# Substitutions at a nanobody interface with a Brassica zinc-binding domain protein

A largely helical surface that mixes aromatic and aliphatic side chains with polar ones poses a double problem: a binder must cover the nonpolar groups without stranding hydrogen-bonding groups away from water. Here that surface belonged to a Brassica reverse transcriptase zinc-binding domain-containing protein, and the binder was a 124-residue nanobody.

Target sequence: MCLLCNSTSESRDHLYFDCPFSWGIWSVLASRCDLNPERDWSRVMNQLLGLNHGSPKGHLTILCWQACLYWVWSERNARLHRDVFRSSDALICRIDRQIRDKILSFRETNPTVSSVMMLQWLP

Starting nanobody: QVQLVESGGGLVQAGDSLTLSCAASGRTFSINSMGWFRQHPGKEREFVASILLRGGVTYYADSVKGRFTISRDDVKNMVYLQMNSLKPEDTAVYYCAATELPLFEIPREFVDYWGQGTQVTVSS

Computed backbone of the complex, before any changes:
Amino acid sequence: MCLLCNSTSESRDHLYFDCPFSWGIWSVLASRCDLNPERDWSRVMNQLLGLNHGSPKGHLTILCWQACLYWVWSERNARLHRDVFRSSDALICRIDRQIRDKILSFRETNPTVSSVMMLQWLP
Amino acid sequence: QVQLVESGGGLVQAGDSLTLSCAASGRTFSINSMGWFRQHPGKEREFVASILLRGGVTYYADSVKGRFTISRDDVKNMVYLQMNSLKPEDTAVYYCAATELPLFEIPREFVDYWGQGTQVTVSS
Repeated sequence: MCLLCNSTSESRDHLYFDCPFSWGIWSVLASRCDLNPERDWSRVMNQLLGLNHGSPKGHLTILCWQACLYWVWSERNARLHRDVFRSSDALICRIDRQIRDKILSFRETNPTVSSVMMLQWLP
Repeated sequence: QVQLVESGGGLVQAGDSLTLSCAASGRTFSINSMGWFRQHPGKEREFVASILLRGGVTYYADSVKGRFTISRDDVKNMVYLQMNSLKPEDTAVYYCAATELPLFEIPREFVDYWGQGTQVTVSS
């Protein structure tokens, strides 16, 4: 049983794509990067490989992809091992803070990239 | 099951170069990213470099950018770490790592398979 939605057997495909909890998170993050997200491993990999990874928007999209994978995995493990529960909105908030912190970490080494990423990320 | 075997470690002097190799065998079709971690004495394994096998996109820790290059040989199922301008601070056990997730920078927690490690020692 998927620990995040409690409605379907857990698999990697379900955990990240079919589960409405996880999909809700990725959909929000992808839209902030101007990406129309795919719901399949092979297709999403084609999207991510097609990005310009040297561009601020491309780099931001990759950061969001990895944050999404990490925090979905982290929430699933928290529920499994520690009986601690966070909402998808709470995870989106934590991811937002993590992304802002990461963008700001580039200010000294790559201030133009940092500024462009923040303009893309902010509402 | 995937097995990872490192080779190429050794003792070198500061300023030297060294190439590490990682051979992957077994059910390698499930692997999406490979990389290198290193472990300094008394510390946790830290990320060094990664390569996304599809597309060849690479990422590096800040401490090795410009000095280390990760690459792959699709035919041989090999991943390499070219280490140039080595410093005593680079002394560590280097581990090949692989994950089934399509990760660009690989968090340690997401590594599915580890090699046994190869010692790199850089004398001053």

All structures and binding effects were computed by a predictive model, not measured in a laboratory. Each variant was made from, and compared with, the best design so far, called the reference. Numbering is sequential along each chain rather than by an antibody scheme, and residues are the nanobody's unless assigned to the target. Of its three binding loops, CDR3 made most of the starting contacts and CDR2 the rest.

## The CDR1 edge

In the computational screen, Asn32→Met was predicted to leave binding about the same. Asn32 had no stable partner, and the longer, nonpolar methionine only grazed target Met45. The starting design remained the reference.

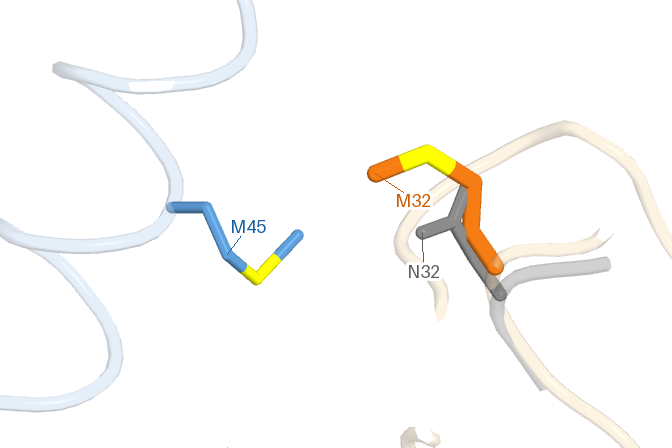
Asn32→Met beside target Met45, with the old side chain in gray, the new one in orange and the target in blue. Throughout, dashed lines are the polar contacts of just the one model drawn; the text goes by what most predictions agree on, which may be fewer bonds.

## CDR3 and the CDR2 flank

Pro102→Trp + Glu109→Trp + Phe110→Ile was flagged for a large predicted loss of affinity. Pro102 had rested against target Trp41 and Met45, with a backbone hydrogen bond to target Trp65. Glu109 and Phe110 had both met target Trp73, and Phe110 also reached target Leu69 and Tyr70. The variant could not be placed reliably and was dropped. Exchanging a rigid proline for a bulky indole may have distorted the loop, although no substitution was isolated.

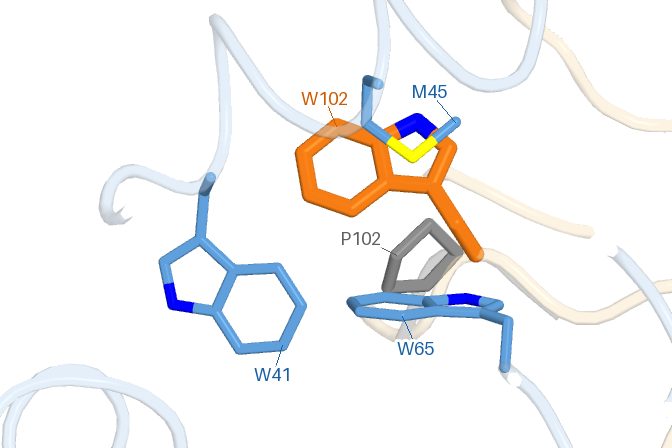
Pro102→Trp, laid onto the reference pose, with target Trp41, Met45 and Trp65.

For the Arg54→Trp + Leu103→Met variant, the computed strength of binding shrank. Arg54 had hydrogen-bonded to target Asn46 and lain against target Leu49, while Leu103 contacted target Gln66 and Leu69. Tryptophan lacks arginine's flexible polar reach, but without a dependable structure that explanation stayed tentative. Neither substitution was kept.

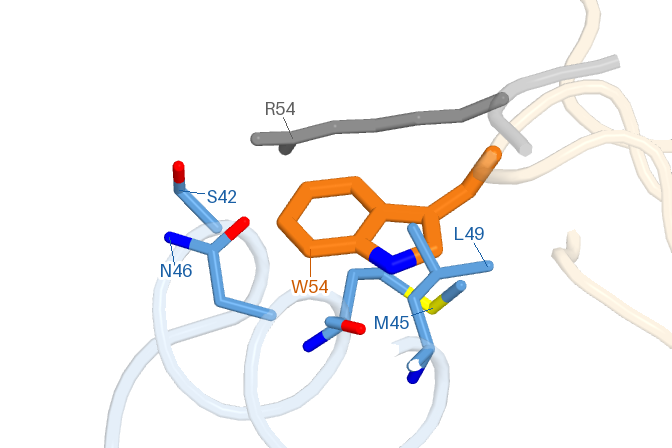
Arg54→Trp, laid onto the reference pose, with target Ser42, Met45, Asn46 and Leu49.

Evaluation of Val57→Ala + Phe104→Arg predicted a far looser binder than the reference. Val57 had touched target His53, and Phe104 had sat among target Leu48, His53, Ile62, Trp65 and Gln66. Burying a charge in that largely nonpolar pocket would plausibly be costly, though the shortening at position 57 could also have mattered. No credible complex emerged, and the reference stood.

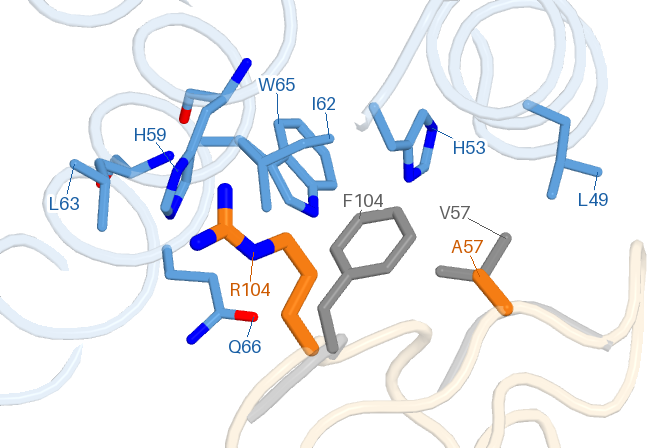
Phe104→Arg and Val57→Ala, laid onto the reference pose, with target residues including His53, Ile62, Trp65 and Gln66.

For the Leu103→Trp variant, predicted affinity rose, and it became the reference. Tryptophan met the same target residues as leucine, Gln66 and Leu69. Meanwhile, Pro102 lost its backbone hydrogen bond to target Trp65, and Phe110 lost contact with target Leu69. The broader ring may have covered more surface in this setting, but the contacts alone did not explain the gain.

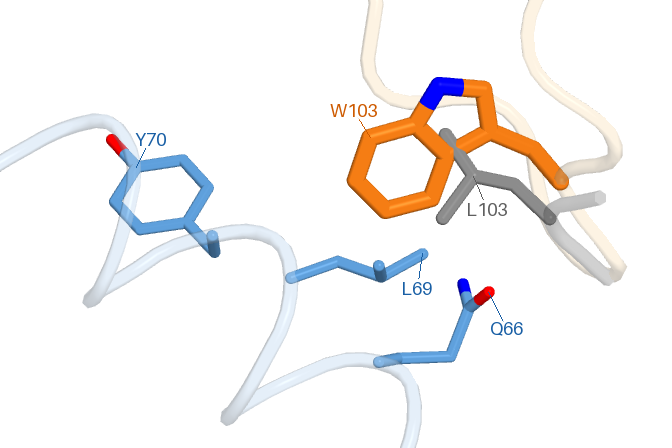
Leu103→Trp with target Gln66, Leu69 and Tyr70.

With Leu101→Val + Pro102→Trp + Phe104→Leu, the nanobody was expected to bind far less avidly. Leu101 had contacted target Arg12, Pro102 had covered target Trp41 and Met45, and Phe104 had filled its pocket, which now included target Met45. The new geometry was uncertain, and the variant was discarded. Added bulk at position 102 and loss of the ring at 104 were both plausible causes.

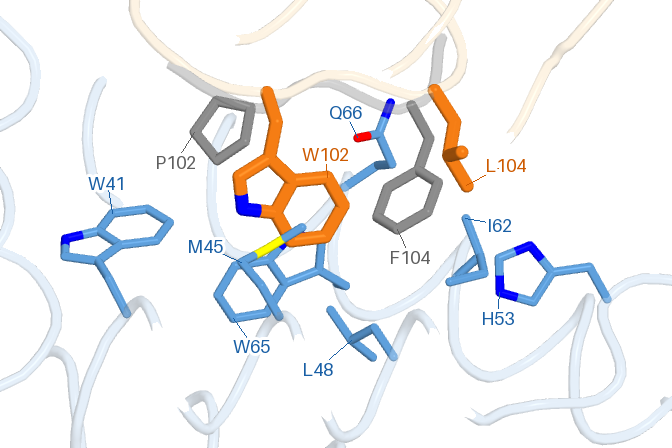
Phe104→Leu and Pro102→Trp, laid onto the reference pose, with target residues including Trp41, Met45, Ile62 and Trp65.

In the screen, Arg54→Thr + Tyr59→His + Glu105→Asp was predicted to weaken binding greatly. Arg54 had hydrogen-bonded to target Ser42 and Asn46, Glu105 had made a backbone hydrogen bond to target Gln66, and Tyr59 had no consistent partner. Threonine was probably too short to replace arginine's bonds, but no reliable placement was available to check this. The reference was retained.

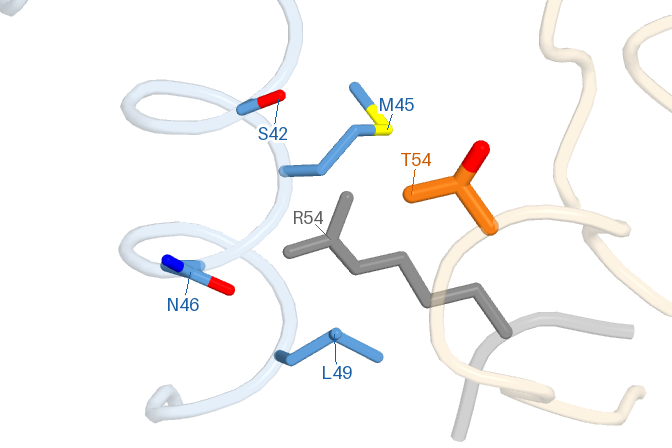
Arg54→Thr with target Ser42, Met45, Asn46 and Leu49.

## The pocket at target Trp65 and its surroundings

Phe104→His was flagged for a large loss of computed affinity. The phenyl ring had nestled among target Met45, Leu48, His53, Ile62 and Trp65, whereas the histidine variant found no well-defined binding position and was set aside. As a lone substitution, it suggested that the pocket needed more than a flat ring, since histidine is aromatic too but smaller and more polar.

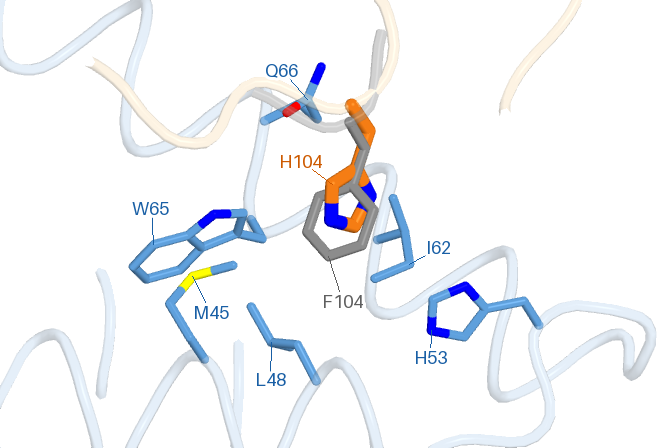
Phe104→His, laid onto the reference pose, with target Met45, Leu48, His53, Ile62, Trp65 and Gln66.

For Leu52→Ala + Tyr59→Ile + Glu100→Asp, modelled binding strength shrank sharply. In the reference, Leu52 only brushed target Met45 and Leu49, and neither Tyr59 nor Glu100 held a lasting contact. The variant gave no trustworthy complex and was not kept. Such sparse contacts did not explain the loss, and an effect on loop shape was only a possibility.

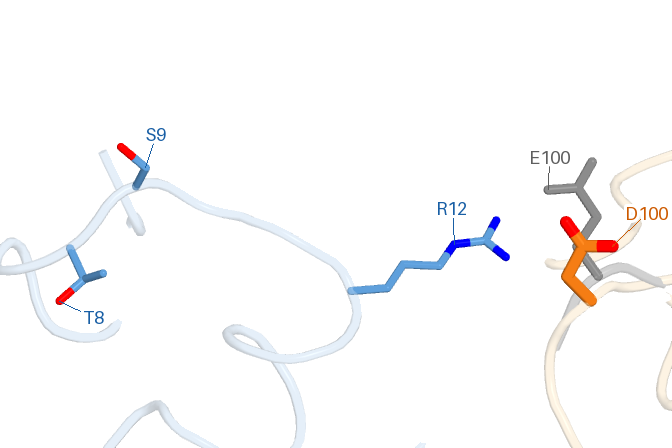
Glu100→Asp with target Thr8, Ser9 and Arg12.

## The patches at target Arg12 and Trp73

Evaluation of Leu101→Val + Phe110→Met predicted a tighter binder than the reference. Val101 kept the contact with target Arg12 and added target Trp41, while Met110 lay against target Tyr70 and Trp73, as phenylalanine had. Phe104 also gained packing against target Gln66. A flexible thioether can fit closely against aromatic rings, which may have helped, but the two effects were not separated. Both substitutions joined Trp103 in the new reference.

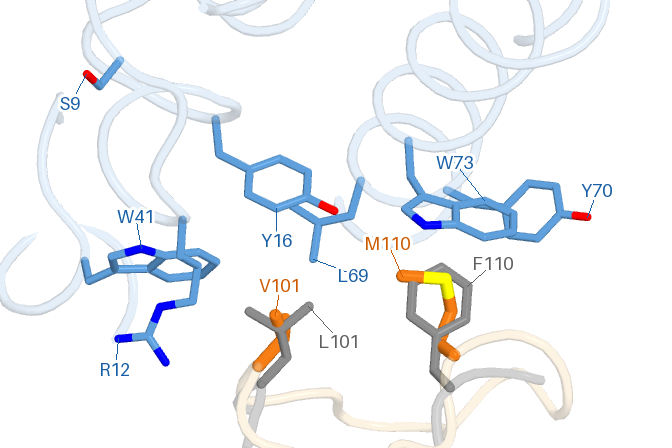
Leu101→Val and Phe110→Met with target residues including Arg12, Trp41, Tyr70 and Trp73.

For the Tyr59→Arg + Val101→Ile variant, predicted affinity fell. Ile101 gave up valine's packing against target Arg12 and Trp41 for glancing contacts with target Tyr16 and Leu69. Tyr59 had skimmed target His53 and Ile62, and arginine skimmed only the latter. Glu100 lost a backbone hydrogen bond to target Arg12, and Phe104 its packing against target Gln66, suggesting a less well seated CDR3. The reference stood.

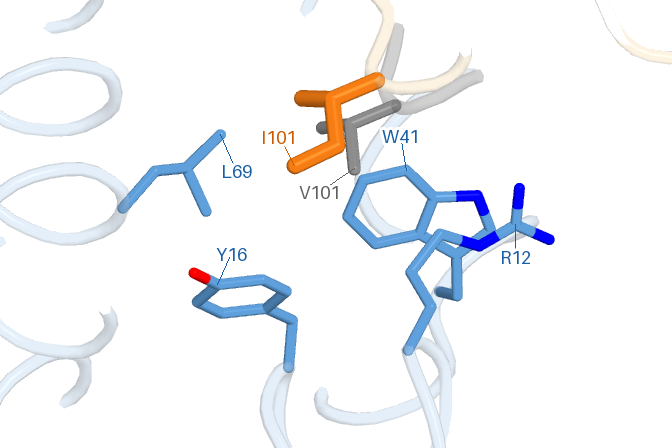
Val101→Ile with target Arg12, Tyr16, Trp41 and Leu69.

## The CDR3 centre and neighbouring loops

With Trp103→Ile + Phe104→His + Glu109→Lys, the nanobody was expected to bind much less avidly. Trp103 had spanned target Gln66, Leu69 and Tyr70, while Glu109 lightly touched target Tyr70 and Trp73. The variant could not be positioned with confidence and was dropped. Histidine in the Phe104 pocket had already been damaging alone, so it may have been sufficient here.

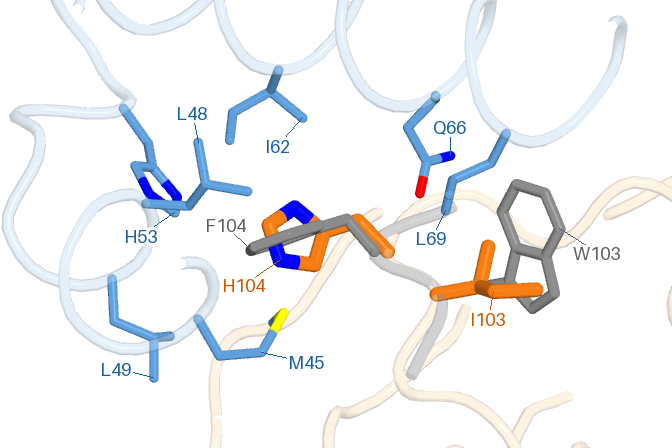
Phe104→His and Trp103→Ile, laid onto the reference pose, with target residues including Leu48, His53, Gln66 and Leu69.

In the screen, Leu52→Ile + Arg54→Ile + Phe104→Gly was predicted to weaken binding severely. The nanobody adopted a different orientation, in which Gly104 had no stable contact. Position 52 moved from target Met45 to target Tyr70, and position 54 exchanged hydrogen bonds with target Ser42 and Asn46 for packing against target Gln66, Ala67, Tyr70 and Gln98. Removing both the ring and the polar anchor probably undid the original arrangement. Nothing was carried forward.

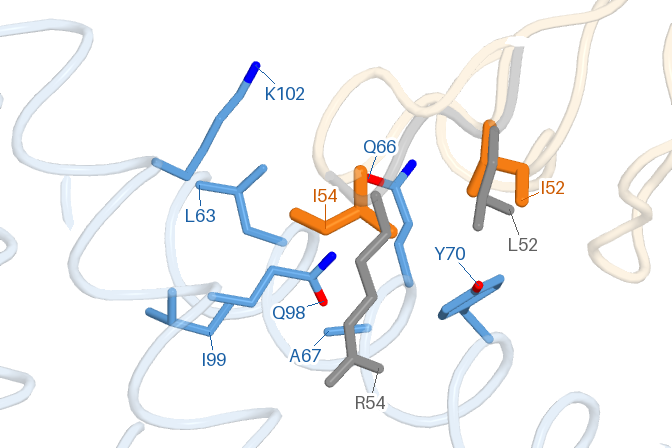
Arg54→Ile and Leu52→Ile, with the reference laid onto the variant's pose, near target residues including Gln66, Ala67, Tyr70 and Gln98.

Asn32→Met + Val101→Leu + Trp103→Leu was flagged for a predicted affinity gain and became the reference. Met32 rested on target Trp41, whereas asparagine had only grazed target Arg12. The restored Leu101 held target Arg12 and traded target Trp41 for Tyr16, and the restored Leu103 kept only target Leu69. Pro102 regained its backbone hydrogen bond to target Trp65 and reached target Leu69, and Glu109 settled against target Tyr70, although Phe104 lost target Met45. Because Met32 alone had been neutral and Trp103 favorable, their effects appeared to depend on the surrounding residues.

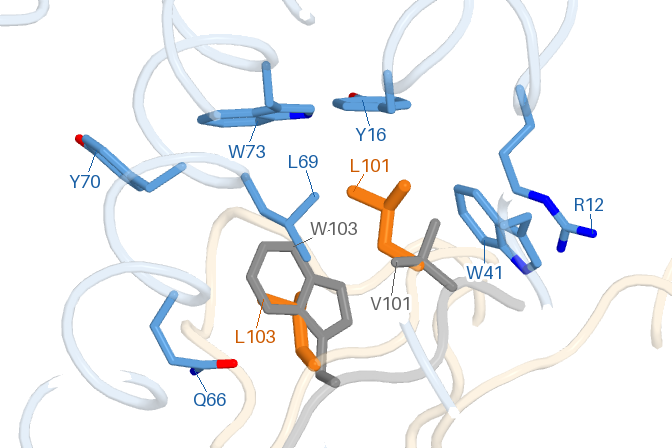
Val101→Leu and Trp103→Leu with target residues including Arg12, Tyr16, Trp41 and Leu69.

For Leu52→Phe + Leu103→Ser + Phe104→Tyr, computed binding strength shrank steeply. Leu52 had contacted target Met45, Leu103 had covered target Leu69, and Phe104 had occupied its pocket. No convincing complex was obtained, and the variant was discarded. Crowding at 52, lost nonpolar contact at 103 and a buried hydroxyl at 104 were all possible causes.

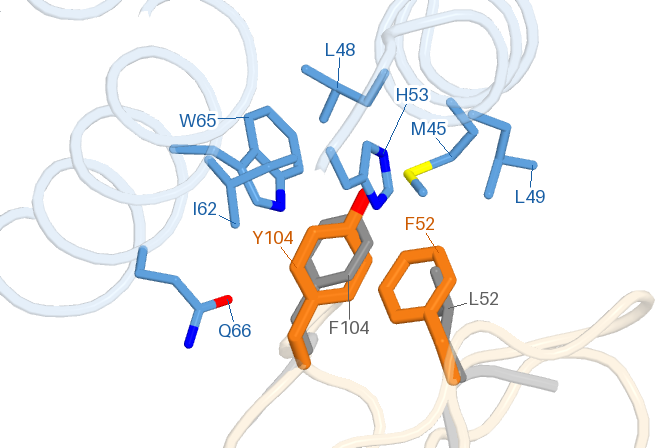
Phe104→Tyr and Leu52→Phe, laid onto the reference pose, with target residues including Met45, Leu48, Ile62 and Trp65.

## The interface as a whole

The best design differed from the start only by Asn32→Met + Phe110→Met. It had a confidently modelled interface and was predicted to bind far better than the starting nanobody.

Final nanobody: QVQLVESGGGLVQAGDSLTLSCAASGRTFSIMSMGWFRQHPGKEREFVASILLRGGVTYYADSVKGRFTISRDDVKNMVYLQMNSLKPEDTAVYYCAATELPLFEIPREMVDYWGQGTQVTVSS

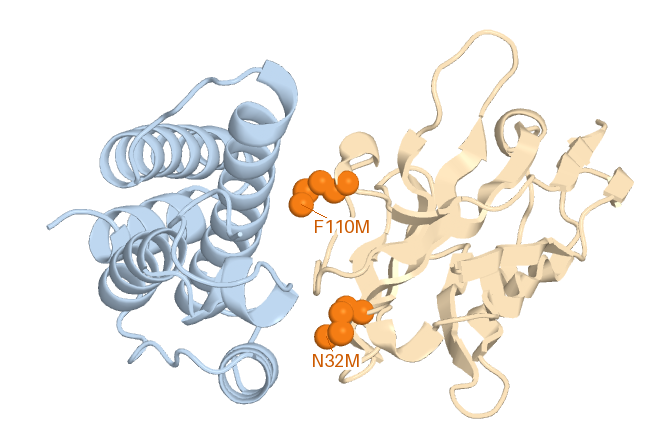
The final complex, with the target in pale blue, the nanobody in pale orange and the substituted Met32 and Met110 side chains as orange spheres.

The predictions favored a nonpolar CDR3 core: phenylalanine at 104 in the pocket of target Leu48, His53, Ile62 and Trp65, and proline at 102 over target Trp41 and Met45. Depending on context, they accepted leucine or valine at 101 and leucine or tryptophan at 103. They also favored methionines against the target's aromatic rings, with Met32 on target Trp41 and Met110 on target Tyr70 and Trp73, although Met110 was never tried alone. Polar contacts completed the interface: the long Arg54 side chain bonded to target Ser42 and Asn46, and backbone hydrogen bonds linked Glu100, Pro102 and Glu105 to target Arg12, Trp65 and Gln66, respectively.

The predictions argued most clearly against replacing Phe104. Every variant that did so fared far worse, though only histidine was tested singly. They also disfavored variants that placed tryptophan at 102 or replaced Leu52, Arg54 or Tyr59, but those cautions rested entirely on combined substitutions.